Client: The target is a bacterial nucleoside 2-deoxyribosyltransferase: MMKIYVASSWRNALQPIAVGALRKAGHEVYDFRHPALGNYGFKWSEIDPDWQKWNNKQYKAALNHDIAQAGYDSDFAAMQWADAFVGVMPFGRSASMEMGWAAGNKKLTIFYLIEHMEPELMVKMFDHICCSMDEVIEALKEAEFPKLSTSSHPIIPREF

My starting nanobody is: DVQLVESGGGLVQPGGSLRLSCAYSGSTDLIIYLDWYRQAPGKERELVAGIKKGDAGYADSTNYADSVKGRFTISRDSAKNTVYLQMNSLKPEDTAVYYCNATIFELDDEYHYWGQGTQVTVSS

Predicted starting complex, target first:
Amino acid sequence: MMKIYVASSWRNALQPIAVGALRKAGHEVYDFRHPALGNYGFKWSEIDPDWQKWNNKQYKAALNHDIAQAGYDSDFAAMQWADAFVGVMPFGRSASMEMGWAAGNKKLTIFYLIEHMEPELMVKMFDHICCSMDEVIEALKEAEFPKLSTSSHPIIPREF
Amino acid sequence: DVQLVESGGGLVQPGGSLRLSCAYSGSTDLIIYLDWYRQAPGKERELVAGIKKGDAGYADSTNYADSVKGRFTISRDSAKNTVYLQMNSLKPEDTAVYYCNATIFELDDEYHYWGQGTQVTVSS
């Protein structure tokens, strides 16, 4: 059982299916659509309904607002909590930054290509590039039981 | 695109009640948030109450400004594509134009659609 952060977008209709499949496989999943029961979530309009008119100085200042800080802390705590990140395409700038952070911090990174996408070289930084949910589940199993690592993964000794 | 039409505003005495309605149409399946804002004369527009729409297996979530908690109730009738704001124990400070807002996300981008507003006046 792994703790999984699912990175995706609101309009990705396949994201809920991926979350469900991961939970059925016995994993604990952070779903940004439902970060906690009854959680309203974050949006810029809670800070200022005219946020779309902000210049860069106003945007910079808004990042220090308590509402923005709380939304950031909630998501970042979940990112630190996770053992693995599963990026479910399509997604945008935020999910891309989350996946990049995960790779840089040596979290297990799984990039799930549900739909055709224009090739992007930098996805090579992720540990697994998967074209099916079965491949995603298998990649998670391999990481859970690292004694069977392939040549594409370093062998990491366990401490007892 | 989303269109929003508010109704139900009016003149009411302190302690009275009003129910605001907001009928929404268009790309309604894409809506994530349905919110009520208000703007009093000389003041900035502020969030009053909001609903984050539930999806499969999840109930709607609500949010209220501190100044209206316990007095105002937001609700949604999905069959009628309408969100309501029940306003009880109204005070002169509640006098404002009330706006309905729908939020849609495209990837990371927040998109807003606004109604025309409805006037609520609380006066003795």

How does it sit?

Consultant: All structures and binding changes here come from a prediction model's assessment of each interface, not from measurement. Numbering is sequential along each chain. The binder's CDR3 reaches target W10, R11, K43 to S45, W51 and R93. CDR1 and CDR2 meet the target's loops around W10, H34 and Y40, while framework residues rest against target S45, E46 and P49.

Client: What does D35S+D55E+D108E+E110Y do, across all three CDRs?

Consultant: Predicted binding is reduced, and the binder cannot be placed reliably. Originally, D35 forms a salt bridge with target K43, D55 hydrogen-bonds to target H34, D108 to the target's R93 and S94 backbone, and E110 to target W44, S45 and W51. With all changed together, no single mutation can be blamed.

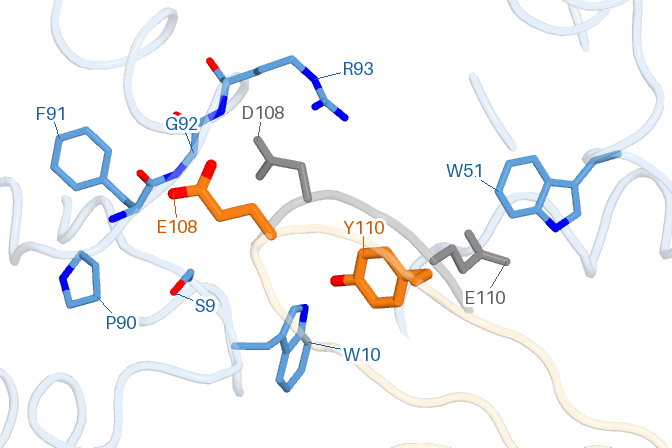
E110Y and D108E near target W10, W51 and R93, with old side chains gray, new ones orange and target residues blue. These views use one predicted model apiece and draw its polar contacts as dashes; the text goes by what most predictions agree on, which may be fewer bonds.

Client: And D109N alone, in CDR3?

Consultant: It reduces predicted binding, leaving the pose uncertain. D109 forms a salt bridge with target R93. Asparagine keeps the size but removes the charge, which suggests that charge matters.

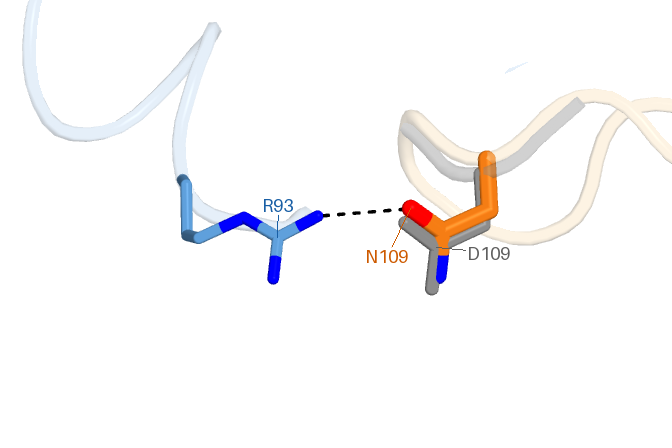
D109N beside target R93.

Client: What about E110Q, next door?

Consultant: Predicted binding is reduced, with no dependable pose. E110 accepts hydrogen bonds from the target's W44 and S45 backbone and the S45 and W51 side chains. A carboxylate suits this cluster of donors at the start of a helix, whereas glutamine's amide replaces an accepting oxygen with a donor.

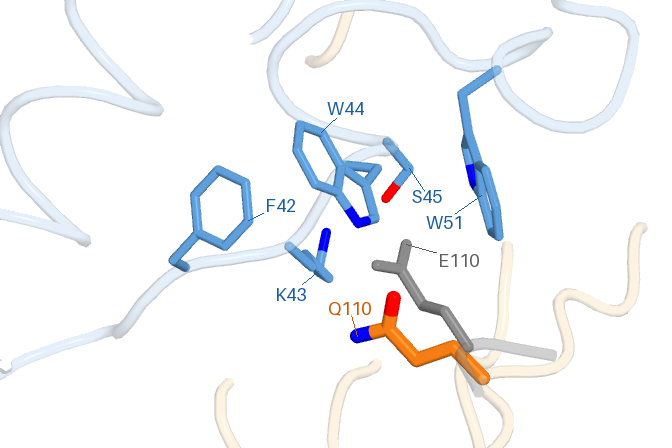
E110Q with target K43, W44, S45 and W51.

Client: How does E110Y fare by itself?

Consultant: Here too predicted binding is reduced and placement is unclear. An aromatic ring might seem to suit the target's tryptophans, but probably cannot reproduce glutamate's hydrogen bonds. This mutation could be enough to explain the earlier combined design.

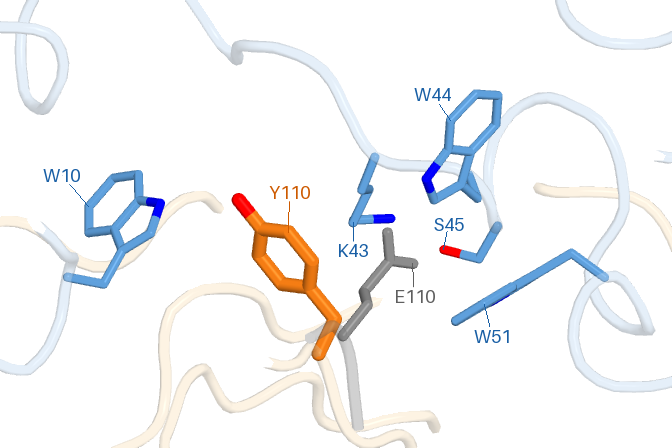
E110Y with target W10, W44, S45 and W51.

Client: What happens with D109E?

Consultant: The result is reduced predicted binding, without a trustworthy pose. The charge survives, but the side chain is longer. Together with D109N, this suggests that pairing with target R93 needs both aspartate's charge and its short reach.

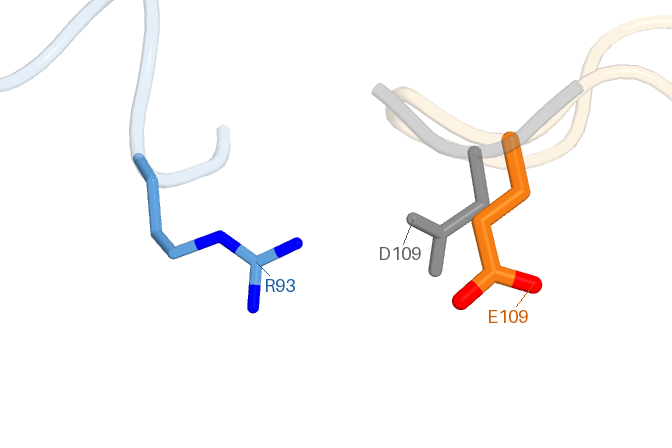
D109E beside target R93.

Client: And H112D, further along CDR3?

Consultant: Predicted binding is greatly improved, making this the best design so far. Histidine lies against target W51 and hydrogen-bonds to it. Aspartate gives up that packing but bonds to both W51 and target S45, plausibly suiting the same donors as E110. Binder N101 and T103 also gain hydrogen bonds to target K43, while binder Y37 trades its contact with the target's S45 side chain for a bond to the E46 backbone.

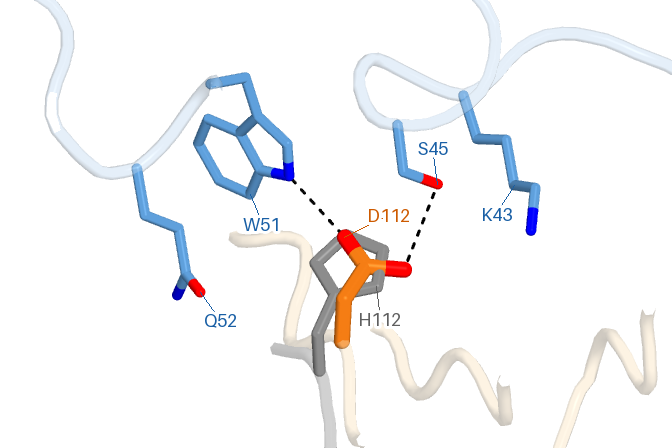
H112D with target K43, S45, W51 and Q52.

Client: Keeping that, what about Y58R in CDR2?

Consultant: It reduces predicted binding. Y58 now hydrogen-bonds to target R23 and rests on target H34. Arginine keeps the H34 contact and adds a hydrogen bond there, but puts positive charge near R23, and repulsion may outweigh the gain. Binder Y37 also loses its bond to target E46.

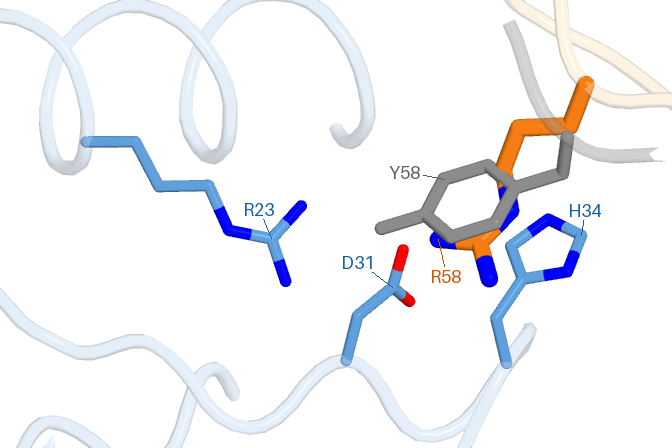
Y58R with target R23, D31 and H34.

Client: What does K52R do, also in CDR2?

Consultant: Predicted binding is improved, so it joins H112D in the best design so far. Lysine lies against target W10 and Y40 and bonds to the target's R33 backbone. Arginine leaves W10, rests on target P35 and Y40, and bonds to the backbone of target F32, R33 and Y40. Its broad guanidinium group seems suited to bridging the loop's carbonyls.

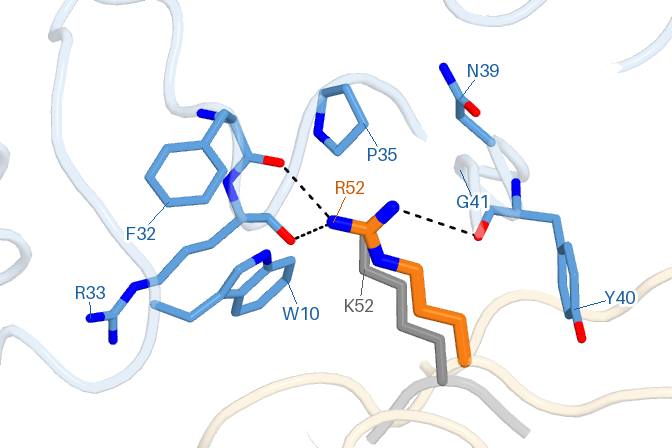
K52R with target W10, F32, R33, P35 and Y40.

Client: And D108S in CDR3?

Consultant: Predicted binding is sharply reduced, and the pose becomes doubtful. D108 sits against target G92 and R93 and bonds to the R93 backbone. A helix begins here, and its exposed amide groups probably prefer a carboxylate to serine's shorter, neutral side chain.

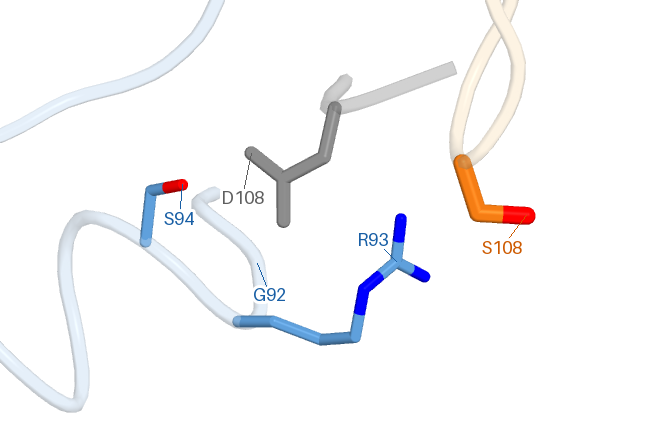
D108S with target G92, R93 and S94.

Client: How about I104S, in the same loop?

Consultant: That design has reduced predicted binding. Isoleucine only grazes target R11, and serine makes no lasting contact, so direct contacts explain little. However, binder E110 loses its bonds to target S45, hinting that I104 supports CDR3's shape.

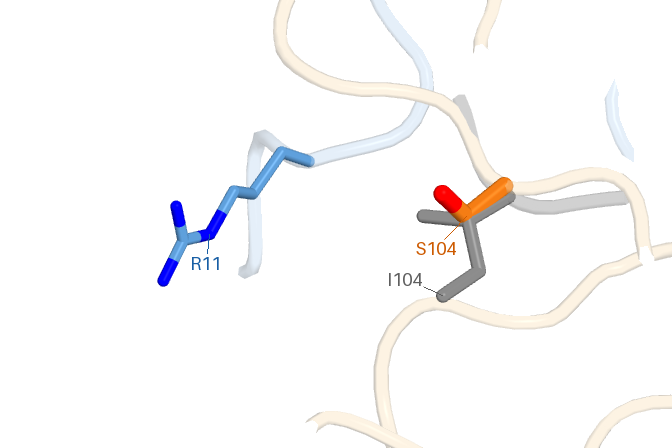
I104S near target R11.

Client: What comes of Y33M+R52M+F105W+E110V, spanning the three CDRs?

Consultant: Predicted binding is greatly reduced, with no clear placement. Binder Y33 and R52 hydrogen-bond to the target's backbone around Y40, and E110 around S45, which their hydrophobic replacements cannot do. F105, resting on target W10, also grows bulkier. The individual effects cannot be separated.

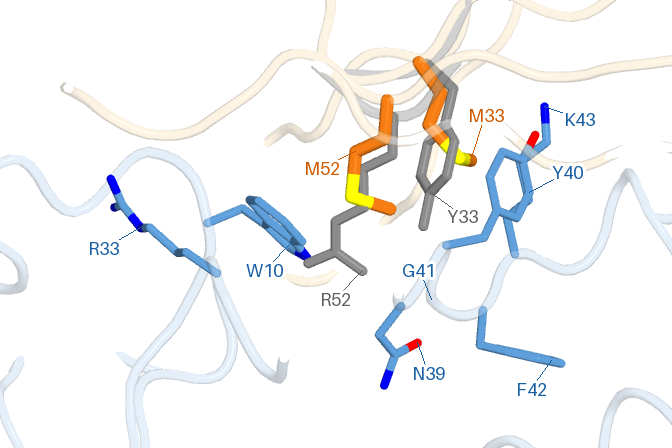
R52M and Y33M with target W10, R33, Y40, F42 and K43.

Client: And L30R+E106D+L107G+Y111L, in CDR1 and CDR3?

Consultant: Predicted binding is improved, and all four carry forward into the best design so far. D106 keeps the salt bridge to target R11 with a shorter side chain, while R30 gives up leucine's contact with R11. L107 lies against target S9 and F91, whereas glycine just brushes target S9 to R11. Neither residue at binder position 111 makes a persistent contact. The contacts don't explain the gain, and no mutation can be credited alone.

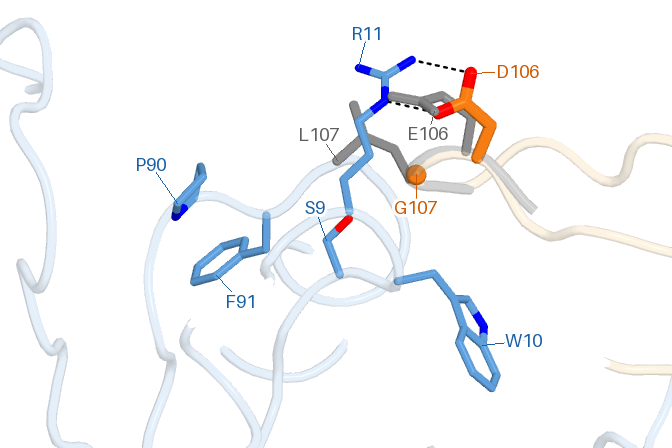
L107G and E106D with target S9, W10, R11 and F91.

Client: From there, what does G50N do in CDR2?

Consultant: It strongly reduces predicted binding. Glycine hardly meets target Y40, while asparagine hydrogen-bonds to target Y40 and E46. But binder Y33 and Y37 lose their bonds to the backbone of target F42 and E46, respectively. The added side chain may disturb a close fit.

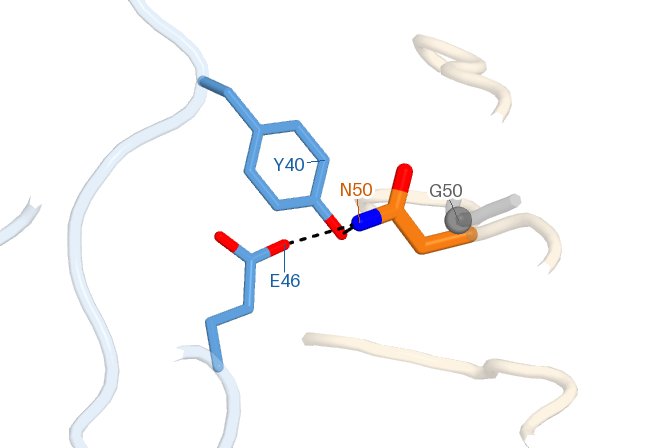
G50N with target Y40 and E46.

Client: What about D106T in CDR3?

Consultant: Predicted binding is reduced by a wide margin. The salt bridge to target R11 disappears, and threonine finds no stable partner. Binder Y37 and R52 also lose bonds to the target's backbone. Both glutamate and aspartate pair with R11 from here, so negative charge is the likely requirement.

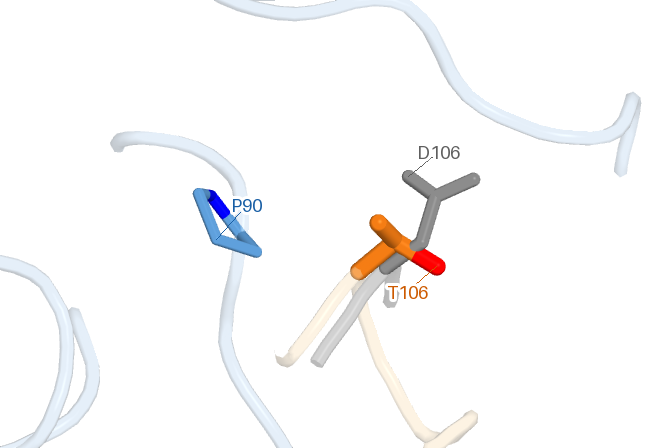
D106T with target P90.

Client: And G50E+G107I+D108E+D109G, in CDR2 and CDR3?

Consultant: Predicted binding is much reduced, and the pose is unreliable. Both glycines, which sit close to the target, acquire bulky side chains. D108 and D109 both now form salt bridges with target R93, and one is lengthened while the other loses its side chain. Any of these could contribute.

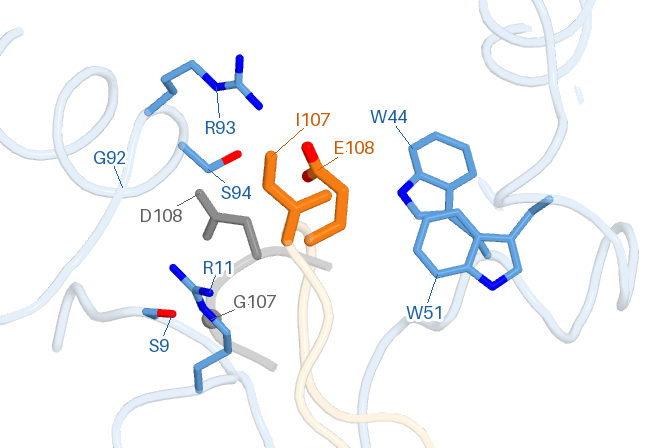
D108E and G107I with target S9, R11, G92, R93 and S94.

Client: How does I32R in CDR1 fare?

Consultant: Predicted binding is greatly reduced, and the binder adopts another pose. Isoleucine rests on target W10, while arginine ends up near the like charge of target R93. Losing the hydrophobic contact and adding positive charge may both matter.

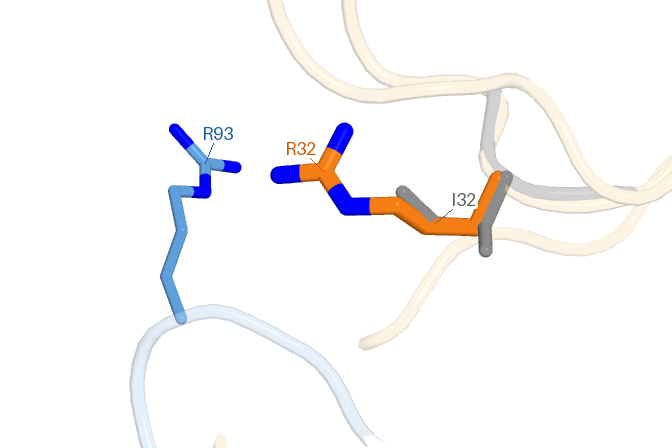
I32R with target R93.

Client: What about Y58F+D106E+G107P+D109E, in CDR2 and CDR3?

Consultant: There is a large reduction in predicted binding, with no convincing pose. Phenylalanine lacks the hydroxyl that bonds to target R23, proline restricts CDR3's backbone, and the acids facing target R11 and R93 both lengthen. D109E is unfavorable alone in the starting design, but its share here is unknown.

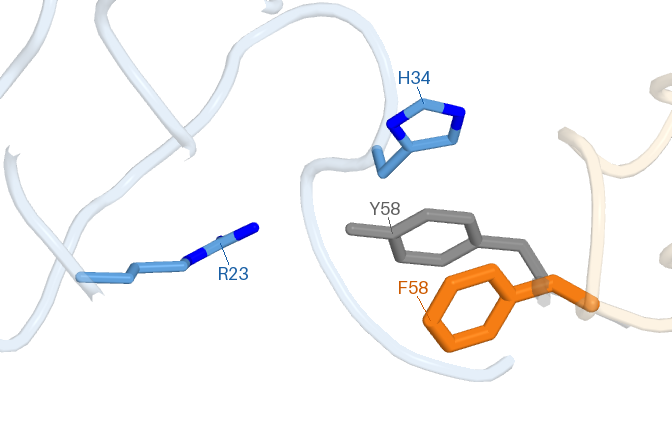
Y58F with target R23 and H34.

Client: Which design is best overall?

Consultant: The one carrying L30R+K52R+E106D+L107G+Y111L+H112D, with a confidently modelled interface and greatly improved predicted binding over the start. Its sequence is: DVQLVESGGGLVQPGGSLRLSCAYSGSTDRIIYLDWYRQAPGKERELVAGIRKGDAGYADSTNYADSVKGRFTISRDSAKNTVYLQMNSLKPEDTAVYYCNATIFDGDDELDYWGQGTQVTVSS

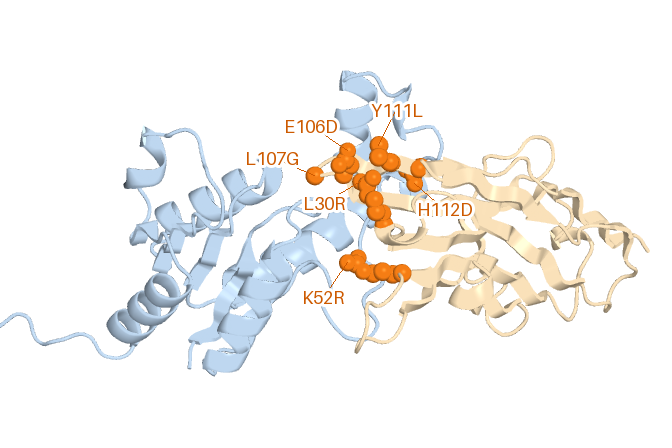
The final complex, with the target pale blue, the binder pale orange and side chains that differ from the start as orange spheres.

Client: So what does this target want from a binder?

Consultant: The predictions favor an acidic CDR3 with carefully placed carboxylates: an acid at 106 for target R11, aspartates at 108 and 109 for target R93 and its neighboring backbone, and E110 and D112 for the donors around target S45 and W51.

Elsewhere on the binder, they favor arginine at 52 for the target's loop backbone, hydrophobic I32 against target W10, and Y58 beside target R23 and H34. Small G50 and the possibly structural I104 are worth keeping. Binder Y33, D35, Y37 and F105 also carry the modelled interface, though none is varied alone.

The predictions argue against neutralizing the acids at 106 and 108 to 110, lengthening D109, bringing positive charge near target R23 or R93, and adding hydrogen bonds at the expense of existing ones to the target's backbone.